The target is a bacterial flavodoxin, with the sequence MAKAIVIYGSTTGSTEELSGSVVEGLTEGGLEVTLKNVVDANVNELKDYEVIVLGSSTWEEGELQDDFIDFHDKMKDVSLTDKKSAVFGLGDSDGYPDTFCKAVDILEEKLKECGAKLIIEGLKIDGDIDDQASNKAKEWALKIAKSI

The starting design is a 64-residue minibinder, with the sequence QIVYSDEENERFLKELREVLEEARRSGGEEKRFLRLQAKHLFQKIAPNERFKRIAKEIFKPFPQ

Backbone model:
């Protein structure tokens, strides 16, 4: 059974909530899933998983969520060759149209730099988490699991 | 987890608004420090669902 890790950066819990829906989809698709807040994660554990899923909200003019900044920097020292990966995140297209979900792009770029494969288009959720957003995240994650 | 009184949570909400407004005017390490203070204030508020919902509205980075 393939092992997946989901790592999220969250300030008020919205991204954490969305990550729960991601975990549900991956688990339903038959993966063994570990979920961590990025403050509790170490970049060196990433190599222990076949599937790596990262999630961050986008702050202001295109910034990673604050807790994710250090982890993102430390990823430069990690090789993820042959790993499957995907990224999800929250943004605000009305308030920040030019930088909508830029955190997703930033994390995708870093995963590629580490040698990982992005196996699905990044999930970009606009606004607050409602039932529709949660269902989208679960279905997105189920597609990931079924492609492994 | 400590659950603060309504009066304490109202004070935390006021401080949260001030800290985030100052963060918006700041840059670099000061902005990150202020955002960390805001996160800590949110964590104190979060056990109370009514105040948590108010705090989440304050945290929304929009409209701008």
């Amino acid at each position: 059974m393939a092992k997946a890790i989901v790592i999220y950066g969250s300030t008020t819990g919205s991204t954490e909530e969305l990550s729960g829906s991601v975990v549900e989809g991956l688990t339903e698709g038959g993966l063994e899933v570990t979920l961590k807040n990025v403050v509790d994660a170490n970049v060196n554990e990433l190599k222990d998983y076949e599937v790596i899923v990262l999630g961050s909200s986008t702050w202001e003019e295109g910034e990673l969520q604050d807790d994710f900044i250090d982890f993102h920097d430390k990823m430069k020292d990690v090789s993820l060759t042959d790993k499957k990966s995907a990224v999800f995140g929250l943004g605000d297209s009305d308030g920040y149209p030019d930088t909508f979900c830029k955190a997703v792009d930033i994390l995708e770029e870093k995963l590629k730099e580490c040698g990982a494969k992005l196996i699905i288009e990044g999930l970009k959720i606009d606004g607050d988490i409602d039932d529709q957003a949660s269902n989208k995240a679960k279905e997105w994650a189920l597609k990931i699991a079924k492609s492994i | 987890q400590i659950v603060y009184s309504d009066e304490e949570n109202e004070r935390f909400l006021k401080e949260l608004r001030e800290v985030l407004e100052e963060a918006r005017r700041s840059g670099g390490e000061e902005k990150r420090f202020l955002r960390l203070q805001a996160k800590h204030l949110f964590q104190k508020i979060a056990p109370n669902e009514r105040f948590k919902r108010i705090a989440k509205e304050i945290f929304k980075p929009f409209p701008q």

The site includes the target's loop residues Ser10 to Thr12, Ser57 to Glu61, Glu63 and several between Asp92 and Cys101, with the helical Asp66, Asp67 and Asp70. Nothing has been assayed: all structures and effects on binding are model predictions. Changes are always to the binder, which begins without a reliably predicted position on the target.

The first candidate models asparagine in place of Lys56, in helix 3, and isoleucine in place of the terminal Gln64, and it appears to impair binding. One change removes a charge and the other an amide, but neither design docks convincingly, so contacts offer no explanation.

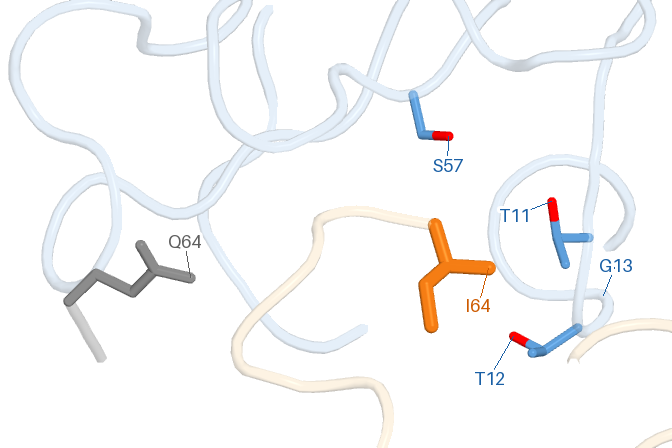
Isoleucine in place of Gln64 near the target's Thr11, Thr12 and Ser57, with the old binder overlaid on the new pose (old side chain gray, new orange, target residues blue). Dashes in these pictures mark polar contacts in a single prediction; the text counts only contacts that most of the models share.

Evaluating threonine in place of Lys56 and leucine in place of Phe59, both in helix 3, suggests poorer binding. Both side chains shrink, but the placement remains uncertain and neither can be singled out.

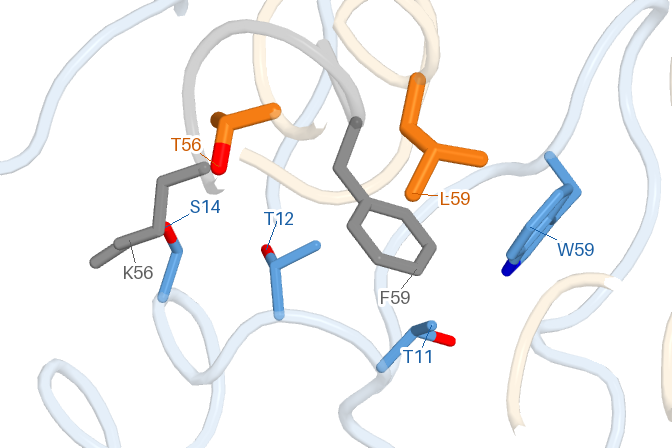
Threonine in place of Lys56 and leucine in place of Phe59, with the target's Thr11, Thr12 and Trp59.

Arginine in place of Phe62, in the C-terminal loop, has little predicted effect on binding. Trading a ring for a positive charge leaves the binder just as unsettled, and the starting design stays.

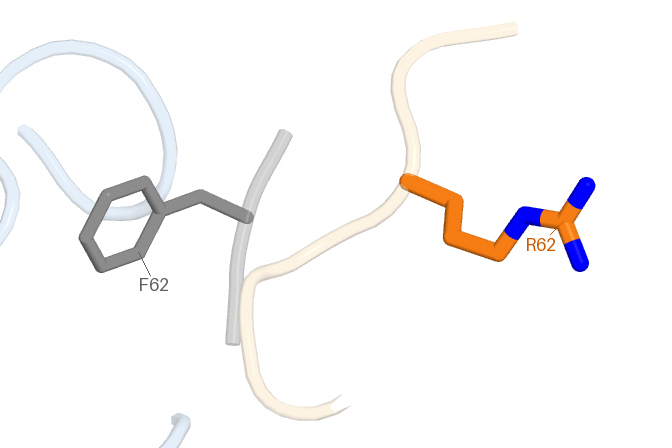
Arginine in place of Phe62, with the old binder overlaid on the new pose and no target residue close enough to draw.

Once tyrosine is put in place of both Phe62 and Pro63 in that loop, the modeled interaction is strengthened. A defined pose emerges, with both rings against the target's Trp59. Tyr62 forms a backbone-to-backbone hydrogen bond with the target's Glu60, and Tyr63 hydrogen-bonds to its Thr12. Losing proline may free the loop to adopt this shape, although the changes are not separated. Both are carried forward.

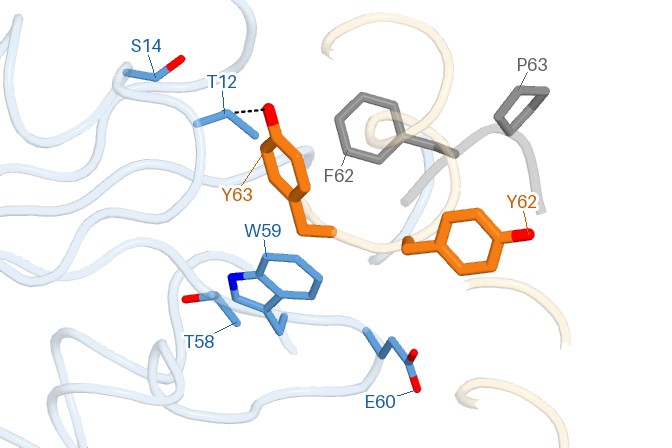
Tyrosines in place of Phe62 and Pro63 beside the target's Thr12, Trp59 and Glu60, with the old binder overlaid on the new pose.

With arginine in place of Gln37, in helix 2, the candidate roughly matches the best design so far in predicted binding. Neither side chain has a stable contact with the target, and the change is set aside.

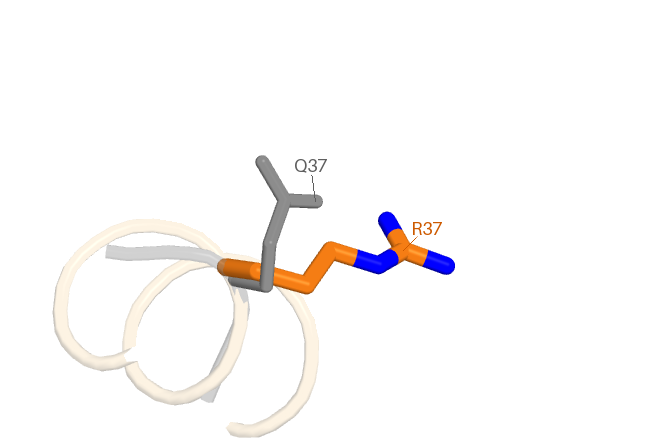
Arginine in place of Gln37, with no target residue close enough to draw.

For arginine in place of Gln37 together with leucine in place of Tyr63, computed binding improves. Arg37 still has no lasting partner and was neutral alone, which points to the leucine. It gives up the hydrogen bond to the target's Thr12 but stays against its Trp59, suggesting that nonpolar fit matters more here than that bond. Both changes are kept.

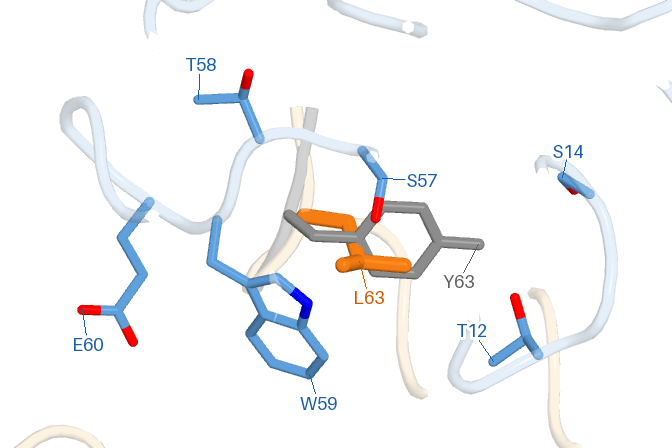
Leucine in place of Tyr63, near the target's Thr12, Thr58 and Trp59.

The next candidate models tryptophan in place of Tyr62, and it appears to impair binding. The larger ring retains the contact with the target's Trp59 and the backbone bond to its Glu60, and now rests on Glu60 too. However, the binder's Gln64 loses a hydrogen bond to that glutamate's backbone, so the added bulk may disturb the loop. Tyrosine stays.

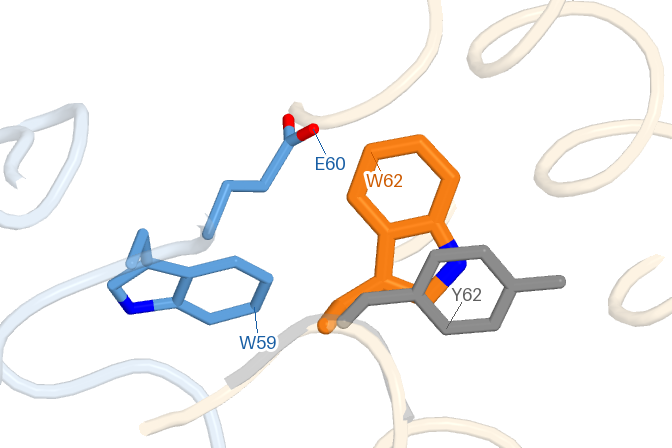
Tryptophan in place of Tyr62, beside the target's Trp59 and Glu60.

Evaluating glutamate in place of Lys56 with methionine in place of Tyr62 suggests much poorer binding. Lys56 lies against the target's Thr12, which glutamate only grazes, while Met62 keeps the tyrosine's contacts and adds packing on the target's Glu60. A negative charge near an acidic surface could be costly, as could losing the ring; the pair cannot distinguish these.

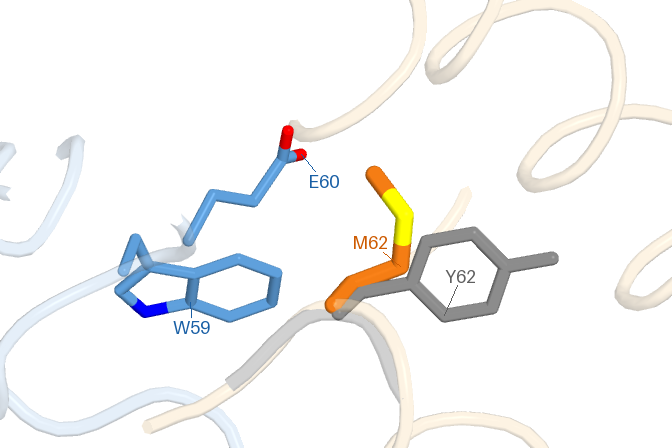
Methionine in place of Tyr62, beside the target's Trp59 and Glu60.

Methionine in place of Leu20, in helix 1, with alanine in place of Arg35, in helix 2, greatly weakens predicted binding. The binder no longer docks reliably. Leu20 merely brushes the target's Trp59, whereas Arg35 lies against its Trp59 and Asp66 and forms salt bridges with its Glu60, Glu63 and Asp66. Losing arginine is therefore the likelier cause, though it is not tested alone.

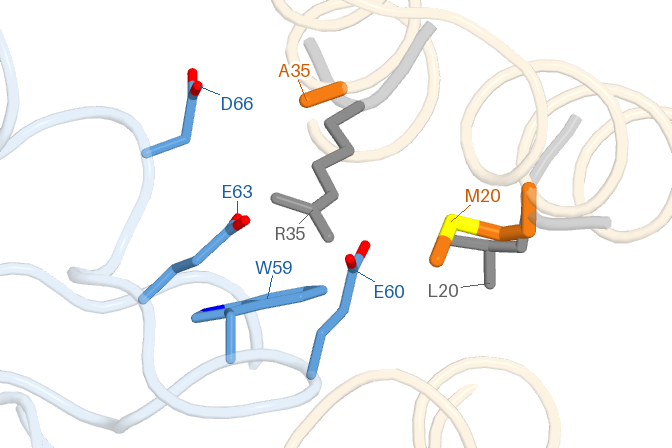
Methionine in place of Leu20 and alanine in place of Arg35, with the target's Trp59, Glu60, Glu63 and Asp66.

Once aspartate is put in place of Lys31, in helix 2, and phenylalanine in place of Tyr62, the modeled interaction is undermined. The salt bridge from position 31 to the target's Glu60 disappears, and the binder's Arg35 also lets go of that glutamate, although its Arg24 takes it up. Phe62 preserves the tyrosine's contacts and also touches Glu60. Charge reversal is a plausible cause, but the missing hydroxyl may contribute.

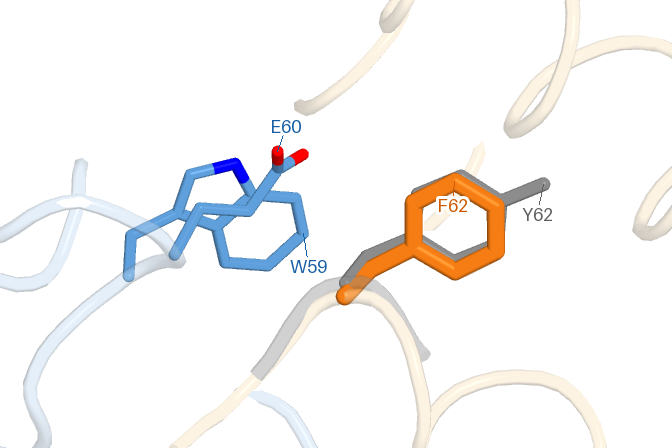
Phenylalanine in place of Tyr62, beside the target's Trp59 and Glu60.

With valine in place of Leu63, the candidate outperforms the best design so far in predicted binding and succeeds it. Both residues sit against the target's Trp59, so the contacts do not explain the gain. The shorter, branched side chain may simply fit the loop better.

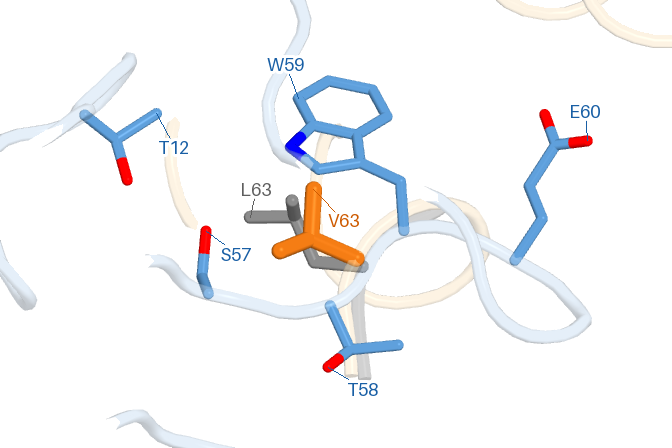
Valine in place of Leu63, near the target's Thr12, Thr58 and Trp59.

For tyrosine in place of Leu36, in helix 2, with leucine in place of Val63, computed binding improves. Leu36 has no persistent contact, but tyrosine reaches the target's Asp66 and Asp67 and hydrogen-bonds to the Asp66 backbone. Leu63 touches the target's Thr11 as well as Trp59. The salt bridges rearrange: the binder's Lys31 and Arg35 move from the target's Glu60 to Glu61, Arg35 releases Asp66, and Arg24 engages Glu60. Since only Tyr36 distinguishes this candidate from the earlier Leu63 design, the gain most likely comes from it. Both changes are carried forward.

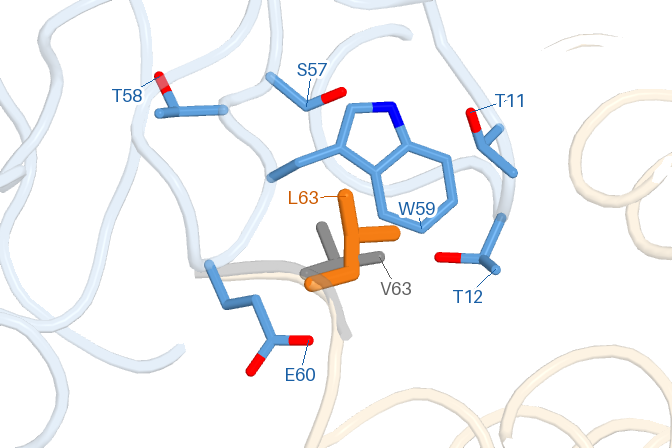
Leucine in place of Val63, near the target's Thr11, Thr12 and Trp59.

The next candidate models serine in place of Phe42, in helix 2, and tyrosine in place of Leu63, and it appears to impair binding severely. No dependable pose remains. Phe42 covers the target's Thr12, which a small polar residue would do poorly, and Leu63 contacts its Thr11 and Trp59. Tyr63 allowed docking earlier, which casts suspicion on the serine without isolating it.

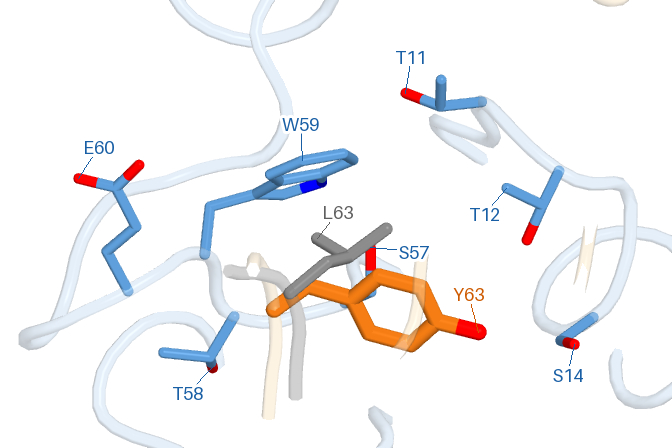
Tyrosine in place of Leu63, near the target's Thr11, Thr12 and Trp59.

Evaluating methionine in place of Lys39, in helix 2, with valine in place of Leu63 suggests poorer binding. Valine keeps the leucine's contacts. Methionine still touches the target's Thr11 and reaches Asp66, but cannot reproduce the lysine's salt bridge with Asp67. The binder's Lys31 and Arg35 also lose the target's Glu61, and Arg32 loses its Asp70. New packing, by the binder's Leu20 on the target's Trp59 and by Gln64 on its Phe100, apparently does not compensate.

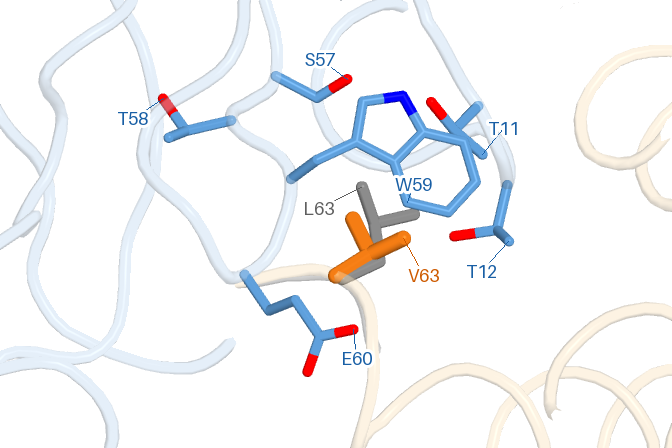
Valine in place of Leu63, with the target's Thr11, Thr58 and Trp59.

Leucine in place of Phe42 weakens predicted binding. Both touch the target's Thr12, so the contacts alone give no reason, though a broad ring may cover the threonine more fully. Phenylalanine stays.

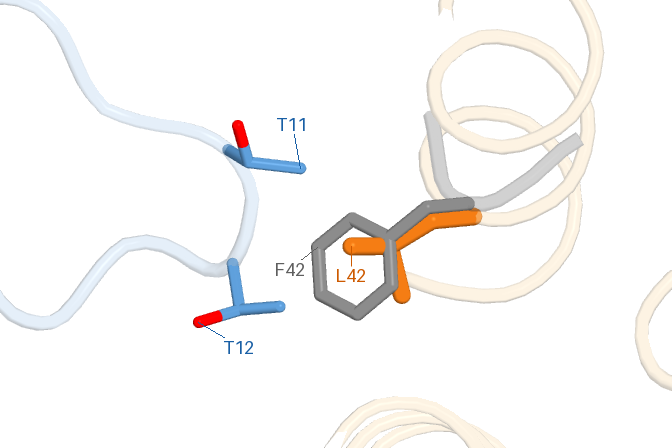
Leucine in place of Phe42, beside the target's Thr11 and Thr12.

Once tyrosine is put in place of Leu63 and histidine in place of Gln64, the modeled interaction is badly undermined. Tyr63 hydrogen-bonds to the target's Thr12 and touches Ser57 and Trp59, but leaves Thr11. Gln64 hydrogen-bonds to the target's Thr99 and to the backbone of its Trp59, Asp92, Thr99 and Cys101. Histidine loses this network, keeping a backbone bond to the target's Thr58 and adding others to Gly91 and Asp92. The salt bridges also revert to their earlier arrangement. Losing the amide probably matters, but tyrosine has already fared worse than leucine at position 63.

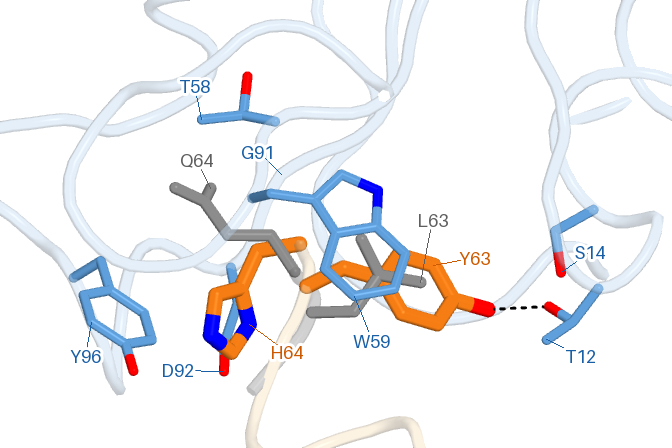
Tyrosine in place of Leu63 and histidine in place of Gln64, with the target's Thr12, Trp59, Asp92 and Tyr96.

The best design overall carries Tyr36, Arg37, Tyr62 and Leu63, has a confidently modeled interface, and is predicted to bind far better than the starting design. Its sequence is QIVYSDEENERFLKELREVLEEARRSGGEEKRFLRYRAKHLFQKIAPNERFKRIAKEIFKPYLQ

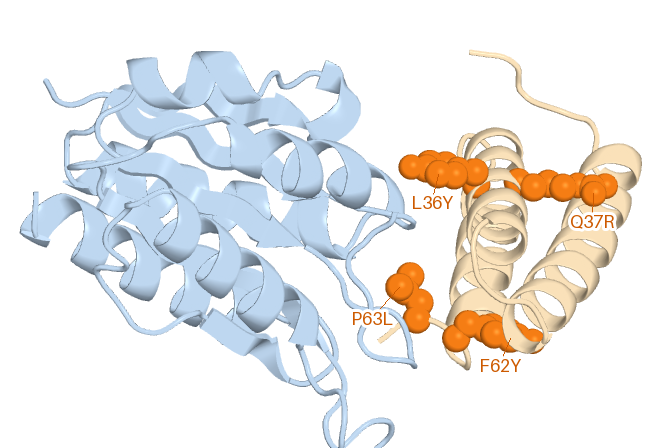
The final complex, with the target pale blue, the binder pale orange and side chains that differ from the start as orange spheres.

The predictions favor a binder whose C-terminal loop settles around the target's Trp59, with tyrosine at 62 and a compact aliphatic residue, leucine or valine, at 63. Glutamine suits position 64, where its amide can bond to the target's loop backbone, while the backbone of the binder's Lys60 and Pro61 engages the target's Tyr96. The target's Thr11 and Thr12 are covered by the binder's Phe42, Phe59 and Lys56.

Along the acidic face, the predictions favor positive charge. The binder's Arg24, Lys31, Arg32, Arg35 and Lys39 pair with the target's Glu60, Glu61, Glu63, Asp67 and Asp70, and tyrosine at 36 adds packing and a hydrogen bond at the target's Asp66. The changes to avoid are a smaller side chain at 42 and tryptophan at 62. On the less certain evidence of paired changes, they also include acidic residues at 31 or 56, loss of charge at 35 or 39, a return to tyrosine at 63, and replacement of Gln64.